# Substitutions in a helical minibinder against a CENP-V/GFA domain protein

The target was a bacterial CENP-V/GFA domain-containing protein: MDTPSLDSNSDTHPGGCLCGNIRYVATGHPVVVAHCHCEDCQRLSGAGHTTGAMFATTHFEISGNFAEYTLVSSAGNQVTKVFCPTCGSPILGKNDGMEGLVTVSLGTMDDSSGFDPEVVIFANNRKPWDIMSDTLATFPEQPKWSPENTR

The starting design was a minibinder of 94 residues: GDELILKLIETLEPIVRRFLEFAEKNPNPKLMKNFYGMKVGEMLSKKYEKLSEEGKELVRKRHEKLMEAWEEVKKAKSPEEIKKIVKKVKKILN

Structure prediction before any mutation:
């Protein structure tokens, strides 16, 4: 008889792109939900920030015709953004410094009402018109990361 | 006084716990040194130190145990050490 683990939260979180060509399901509780105001996130979202929910890749499944764009972050990591090539919806991001995790764009979930953002990162990049609650844990930036120095 | 700080601590503690659980399943010392969990733990420590003595007493035992585990994982040199640390914390916090 299998005993459920503390990680076996069976809540599912379906979502997808605007046109329906991409669908996904995330399962369980995300590791963190964060607003990111870095300049790359501003450009990728077309807004003042992104809002992402971070899941283990083993709890995330995606299907459909998606495209990828890979860039190098200021910390030196390869960041891959997954999006719909038909409608442009940004779906998720991956970072090679954080293997085994994906960050899902919260705005693409069918029902995101049960998610509460917990932290704000790169707050020093926040535009004045992009108001953030002061009850969130706020980080001015990320530390610079170098593969050579991180053993 | 302490109300906003305690609310922030209540947000931060579960995140640190979830990162530790992830680290147990995916033990990678490099990951623990360089991503959001390290900064969340640092902020949790700074917020705790800003509490009054009355506020600190409300959360002291929980905070100290969690931060001890966090610091040990940050210093861990192998996946085996990470797994041992997290299993101990889960036993204590549950």
């Amino acid at each position: 008889m299998d005993t459920p683990s503390l990680d076996s939260n069976s809540d599912t979180h379906p979502g997808g792109c605007l046109c329906g060509n991409i669908r996904y399901v995330a399962t369980g509780h995300p590791v963190v939900v964060a607003h990111c105001h870095c300049e790359d996130c501003q450009r990728l979202s077309g807004a003042g920030h992104t809002t992402g929910a971070m899941f283990a890749t083993t709890h995330f499944e995606i299907s459909g015709n998606f495209a990828e764009y890979t860039l190098v972050s200021s910390a030196g990591n390869q960041v891959t953004k997954v999006f719909c090539p038909t409608c442009g919806s940004p779906i998720l991001g991956k970072n090679d410094g954080m293997e085994g995790l994906v960050t899902v764009s919260l705005g693409t979930m069918d029902d995101s009402s049960g998610f509460d953002p917990e932290v704000v990162i790169f707050a020093n990049n926040r535009k004045p018109w992009d108001i953030m609650s002061d009850t969130l844990a706020t980080f001015p930036e990320q530390p610079k990361w170098s593969p050579e120095n991180t053993r | 006084g302490d109300e906003l700080i305690l609310k922030l601590i209540e947000t931060l503690e579960p995140i640190v716990r979830r990162f530790l659980e992830f680290a147990e399943k995916n033990p990678n010392p490099k990951l623990m040194k360089n991503f959001y969990g390290m900064k969340v733990g640092e902020m949790l420590s700074k917020k705790y130190e800003k509490l009054s003595e009355e506020g600190k007493e409300l959360v002291r035992k929980r905070h100290e145990k969690l931060m001890e585990a966090w610091e040990e994982v940050k210093k861990a040199k192998s996946p085996e050490e990470i797994k041992k640390i997290v299993k101990k914390v889960k036993k204590i916090l549950n």

In the starting model, binder helix 1 lay across a site combining nonpolar strand residues, including target V31, V32 and A137, with the acidic loop residue E118. Binder helix 2 reached target M98, I121 and F139. All structures were modelled, and the effects on binding were predicted from those models rather than measured. Substitutions always refer to the binder, and each trial was made from the running best and compared with it.

## Trial 1: R18K and M43L

Binder R18 touched target H29 and V31, hydrogen-bonded to the backbone of P30 and V31, and formed a salt bridge with E118. Binder M43 rested against target F139. The double mutant looked like a large step backward in predicted binding and was dropped.

It could not be placed reliably on the target. Lysine keeps the charge but lacks arginine's branched array of hydrogen-bond donors, a plausible cause, although M43L may have contributed.

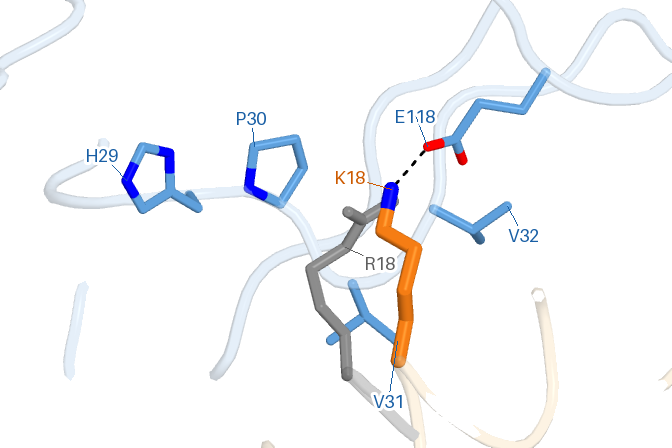
R18K is shown with target H29, P30, V31 and E118, with the old side chain gray, the new one orange and target residues blue. Here and below, any dashes link polar atoms that lie close in one sampled model; a bond that most other predictions lack is treated as absent in the text.

## Trial 2: K33A

Binder K33, in helix 2, had no consistent target partner. The model indicated impaired binding for K33A, so lysine stayed.

The variant's position on the target was uncertain, and the starting contacts did not explain the loss.

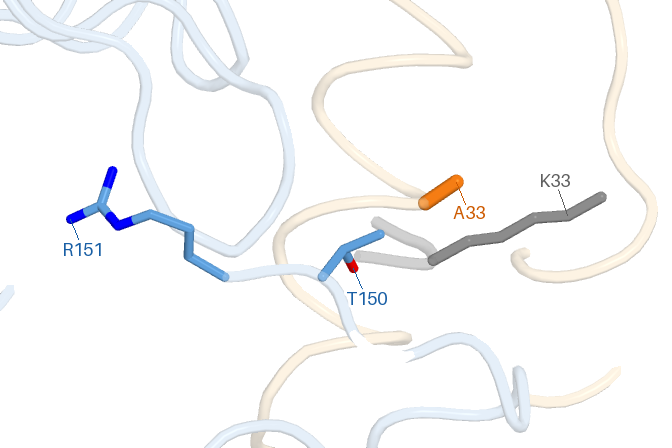
K33A is shown with target T150 and R151.

## Trial 3: E42Y

Binder E42, also in helix 2, made no lasting contact with the target. E42Y probably improved binding, according to the prediction, and became the running best.

The tyrosine met target F139, suggesting a favorable pairing of aromatic rings. The binder also shifted: its K30 hydrogen-bonded to target N77, its M38 reached target P143, and its M43 left target F139.

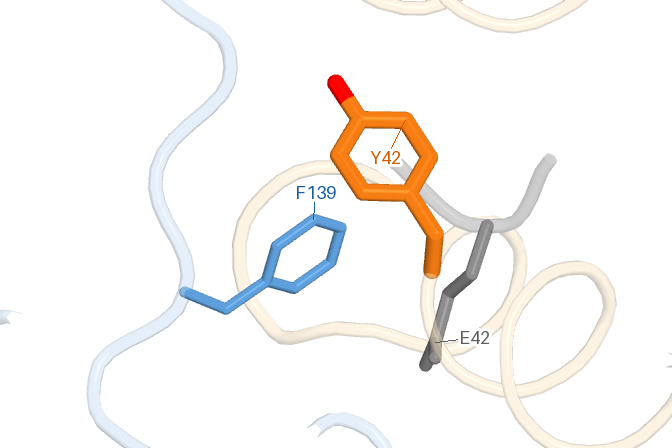
E42Y is shown with target F139.

## Trial 4: L8V and F19M

In helix 1, binder L8 lay against target A137, while binder F19 only grazed target V31. Together the substitutions looked like a severe setback for modelled binding, and neither was kept.

No dependable binding arrangement emerged. Valine is shorter and less suited to a helix than leucine, and methionine lacks phenylalanine's rigid ring, so either could have been responsible.

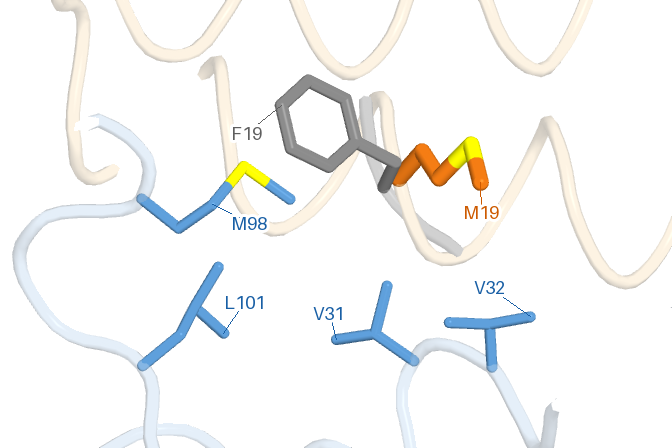
F19M is shown with target V31, V32, M98 and L101.

## Trial 5: L31N

Binder L31, in helix 2, touched target M98. The model returned improved binding for L31N, which was carried forward.

Asparagine kept that contact, reached target E99 and hydrogen-bonded to its backbone. Loops often leave backbone groups available to a short amide, which may explain the gain. Elsewhere, binder F19 met target M98, binder Y42 moved from target F139 to P143, and binder M43 regained target F139.

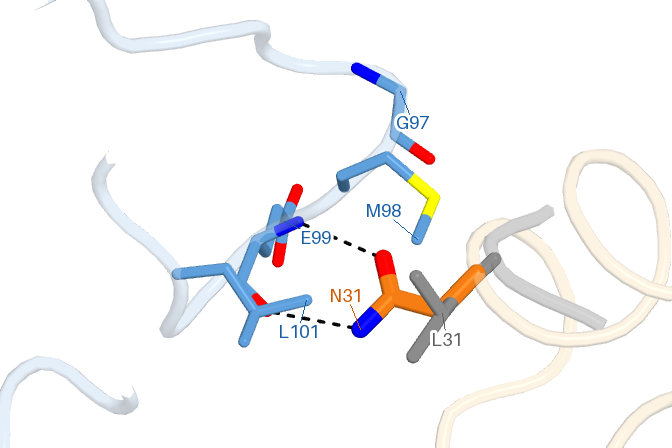
L31N is shown with target G97, M98, E99 and L101.

## Trial 6: R18L and F22L

Binder R18 held its backbone hydrogen bonds and its salt bridge to target E118. One helical turn away, binder F22 sat against target A56, G100 and L101. The pair was predicted to impair binding greatly and was discarded.

The model found no convincing placement. Leucine cannot make arginine's polar interactions and covers less surface than phenylalanine, but these possible costs could not be separated.

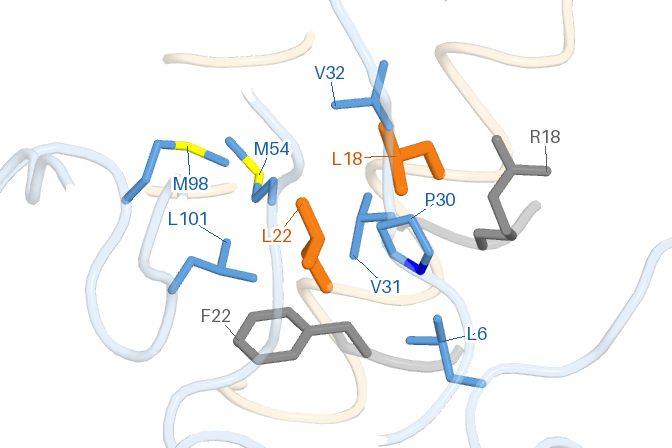
R18L and F22L are shown with target P30, V31, M98 and L101.

## Trial 7: P14N and K47L

Binder P14, in helix 1, touched target T3, whereas binder K47, in helix 2, had no regular partner. This mutant looked like a large improvement in predicted binding, and both substitutions were kept.

Neither new residue contacted the target consistently. Binder R18 gained a hydrogen bond to target H29, while binder L12, F19 and M43 lost contact with target F139, M98 and P143, respectively. Proline interrupts helical hydrogen bonding, so its removal may have settled the helix carrying R18, although K47L could also account for the gain.

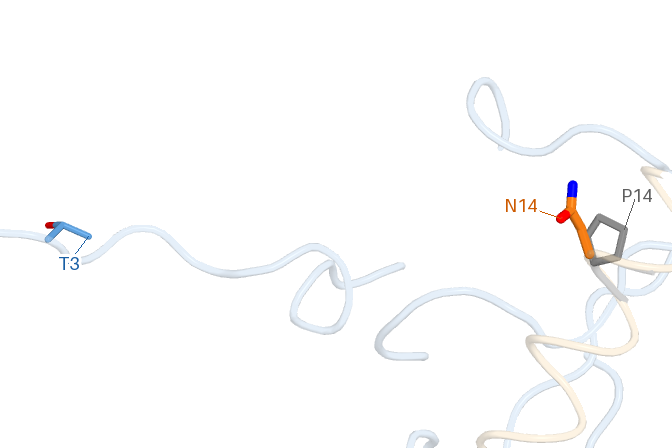
P14N is shown with target T3.

## Trial 8: R18K and F19L

Binder R18 now bonded to target H29 as well as P30, V31 and E118, and binder F19 touched target V31. The model indicated greatly impaired binding, leaving the running best unchanged.

The complex was poorly defined. A second loss involving R18K suggested that charge alone was insufficient, but F19L confounded the comparison.

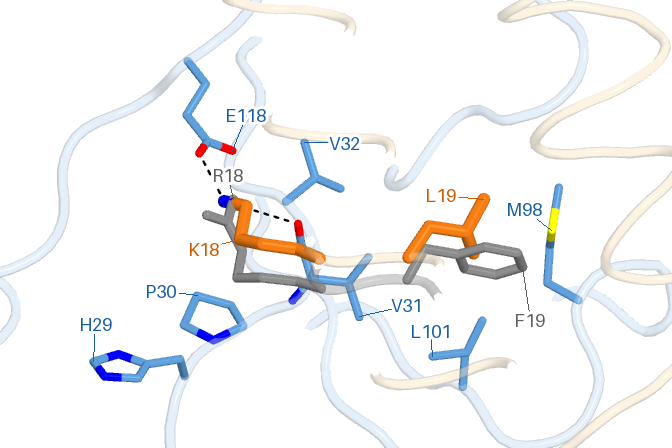
R18K and F19L are shown with target H29, P30, V31, M98 and E118.

## Trial 9: M38W

Binder M38, in helix 2, brushed target P143 and K144. M38W probably made little difference to binding, as modelled, and was not adopted.

Tryptophan lay against target P143 and W145. Aromatic rings often pair well with proline, but this loop may have been too mobile to reward the packing.

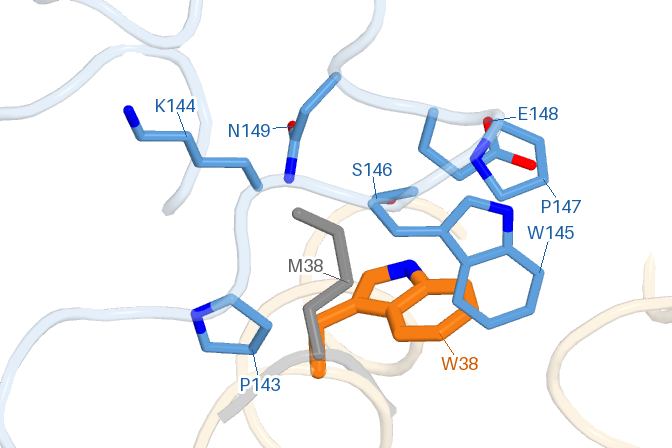
M38W is shown with target P143, K144 and W145.

## Trial 10: M43W

Binder M43 rested on target F139. The tryptophan mutant looked about even in predicted binding, so methionine remained.

The larger ring kept that contact and extended to target V119 and I121. There was apparently room for it, but covering more nonpolar surface brought no clear benefit.

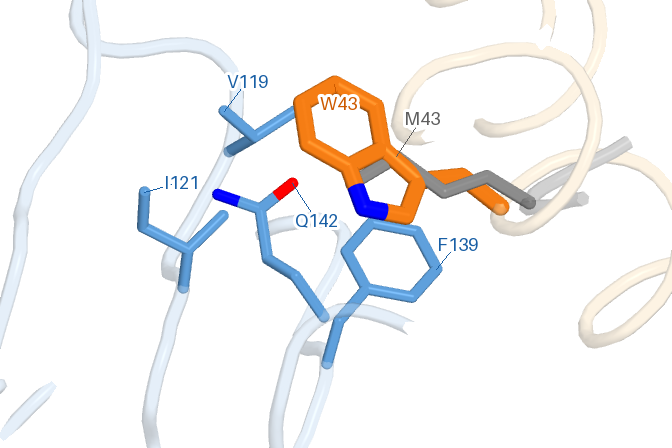
M43W is shown with target V119, I121 and F139.

## Trial 11: I15H

Binder I15, in helix 1, fitted against target V32 and E118. Computed binding was weaker with I15H, which was set aside.

Histidine retained target V32 but lost E118. Binder F19, F35 and Y42 gained contacts with target M98, V32 and W145, respectively, without compensating. A flat, polar ring probably fitted less well than a branched hydrocarbon.

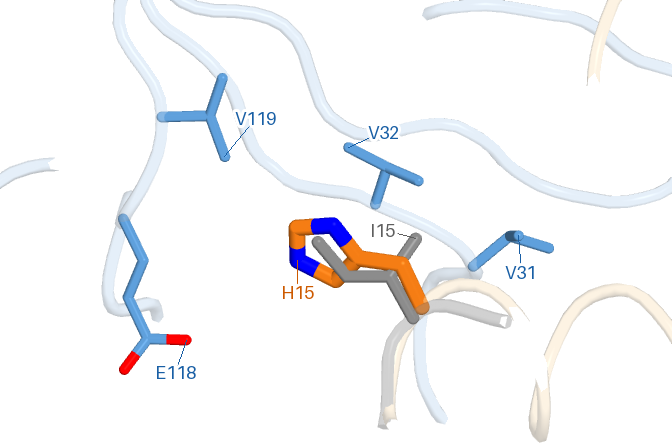
I15H is shown with target V31, V32, E118 and V119.

## Trial 12: I15M

The same isoleucine, against target V32 and E118, was changed to methionine. I15M probably impaired binding, by the model's estimate, and isoleucine stayed.

Methionine kept both partners, and binder F19 gained target M98, so the contacts alone did not explain the result. Taken with I15H, it suggested that isoleucine's compact shape mattered beyond its nonpolar character.

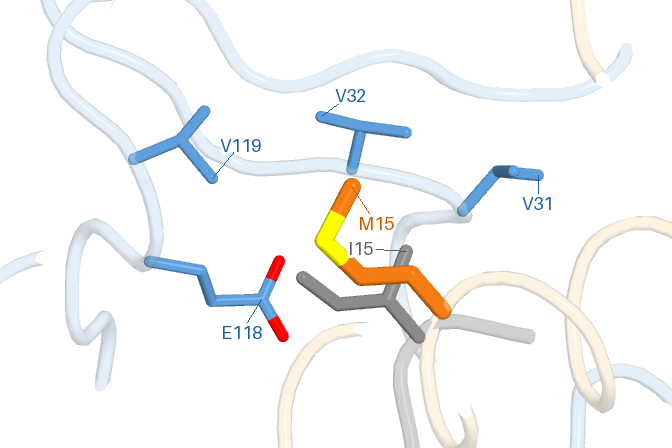
I15M is shown with target V31, V32, E118 and V119.

## Trial 13: F19L and N31E

Binder F19 touched target V31, while binder N31 touched target M98 and bonded to the E99 backbone. The mutant looked like a large step backward in modelled binding and was rejected.

No trustworthy arrangement was obtained. Glutamate cannot donate a hydrogen bond as asparagine does, and it might be repelled by target E99. Losing the binder's F19 ring could also have mattered.

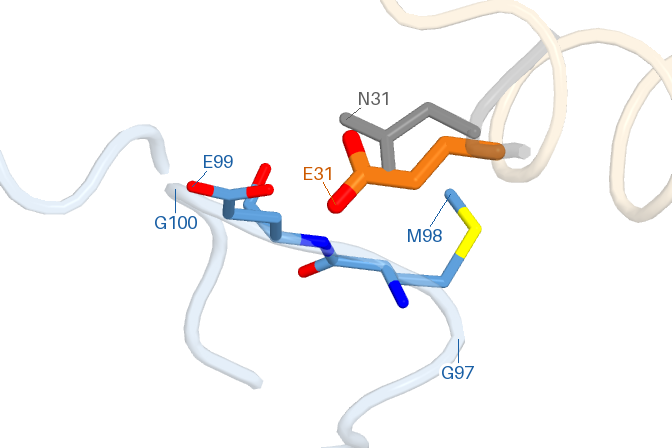
N31E is shown with target G97, M98, E99 and G100.

## Trial 14: K39F

Binder K39, in helix 2, made only glancing contact with target Q142. The model gave improved binding for K39F, making it the running best.

Phenylalanine reached target V32, whose nonpolar surface probably suited a ring better than a charged chain. Binder F19 and M38 gained packing with target M98 and Q142, respectively. Binder Y42 hydrogen-bonded to the target E141 backbone, while binder R18 lost its bond to target H29.

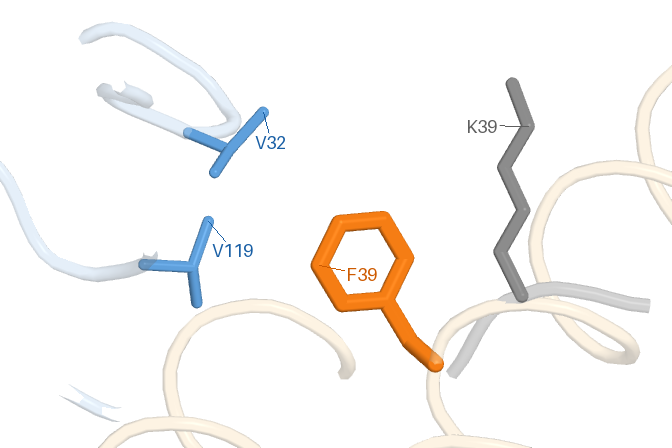
K39F is shown with target V32 and V119.

## Trial 15: M38L

Binder M38 now lay against target Q142. M38L was predicted to make no real difference to binding and was not kept.

Leucine preserved the contact. Together with M38W, this suggested a position tolerant of different nonpolar shapes.

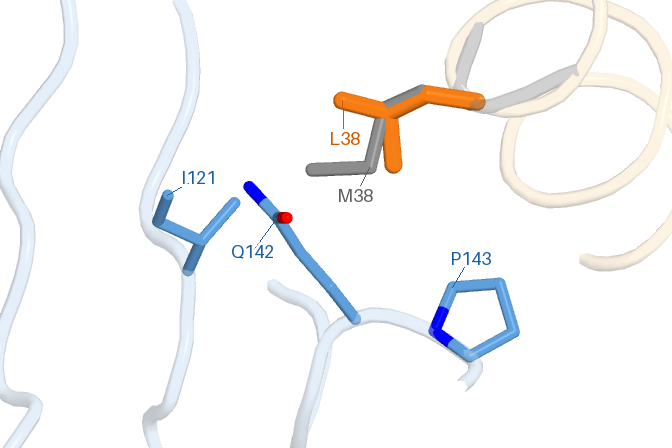
M38L is shown with target I121, Q142 and P143.

## Trial 16: L8Q

Binder L8 touched target L136 and A137. The glutamine mutant looked level with the running best in predicted binding, so leucine was retained.

Glutamine kept target A137 and hydrogen-bonded to the backbone of T135 and L136. Binder L4 gained target T135, but binder F19 and K74 lost target M98 and T150, respectively. The gains and losses may have cancelled.

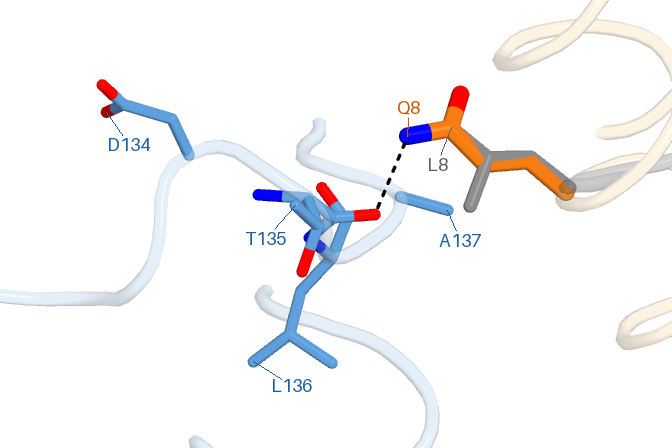
L8Q is shown with target T135, L136 and A137.

## Trial 17: R17L

Binder R17, in helix 1, had no persistent target contact. The model indicated essentially unaltered binding for R17L, and arginine stayed.

Leucine likewise found no partner, consistent with a position outside the interface, although binder K74 lost contact with target W145.

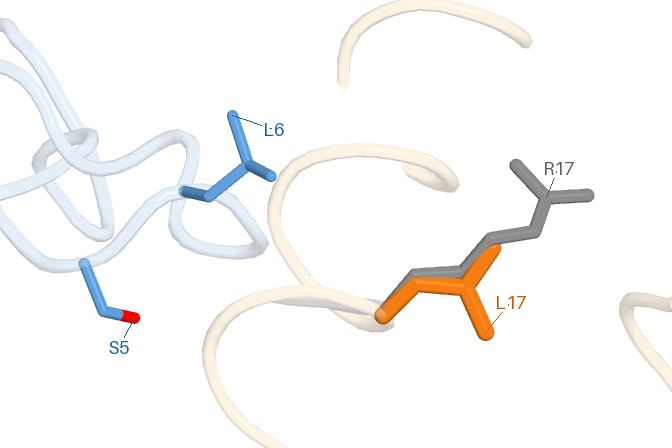
R17L is shown with target S5 and L6.

## Trial 18: F35L

Binder F35, in helix 2, sat against target V31 and M98. F35L probably left binding about the same, according to the model, and was not adopted.

Leucine touched only target M98. Binder F19 lost target V31 and M98, and binder K30 lost a salt bridge to target D96. In possible compensation, binder R18 regained its hydrogen bond to target H29, and binder K46 met target F139.

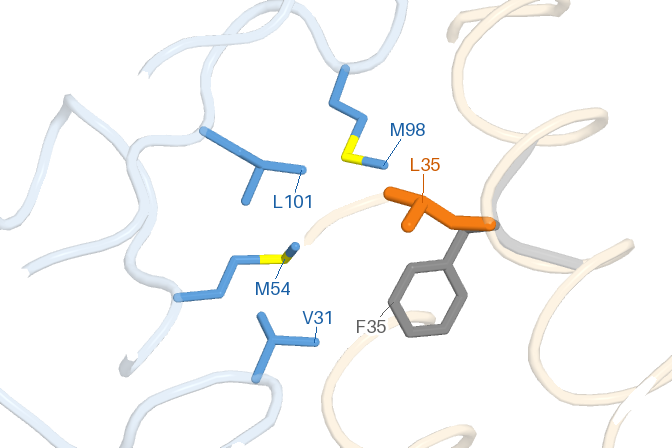
F35L is shown with target V31, M54, M98 and L101.

## The overall best design

The best design came from trial 14 and carried P14N, L31N, K39F, E42Y and K47L. Its interface was modelled with confidence, and its predicted binding was far better than that of the start.

Its sequence was: GDELILKLIETLENIVRRFLEFAEKNPNPKNMKNFYGMFVGYMLSKLYEKLSEEGKELVRKRHEKLMEAWEEVKKAKSPEEIKKIVKKVKKILN

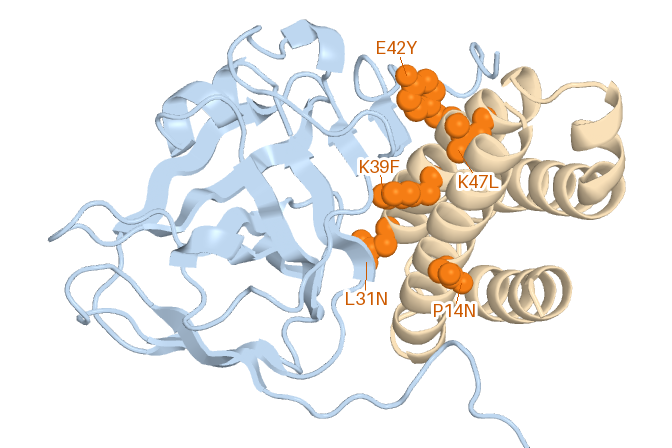
The whole final complex is shown with the target pale blue, the binder pale orange and side chains that differ from the start as orange spheres.

## What this target wants from a binder

On binder helix 1, the predictions favored compact, branched isoleucine at position 15, against target V32 and E118. They also supported keeping arginine at 18, joining the target P30 and V31 backbone to E118, and phenylalanines at 19 and 22, covering the patch around target V31, M98 and L101. The evidence for positions 18, 19 and 22 came only from paired substitutions.

On binder helix 2, the predictions favored a short amide at 31 for the target E99 backbone, phenylalanine at 39 for target V32, and tyrosine at 42 for target F139, E141 and P143. Asparagine at 14 and leucine at 47 were favored as a pair, with the leucine touching target F139 in the final model. Binder positions 8, 17, 35, 38 and 43 accepted the single substitutions tried, but extra bulk at 38 or 43 brought no predicted gain.

The predictions argued against histidine or methionine at binder position 15, alanine at 33, and every tested pair that replaced R18 or F19, including the one that put an acid at position 31 near target E99.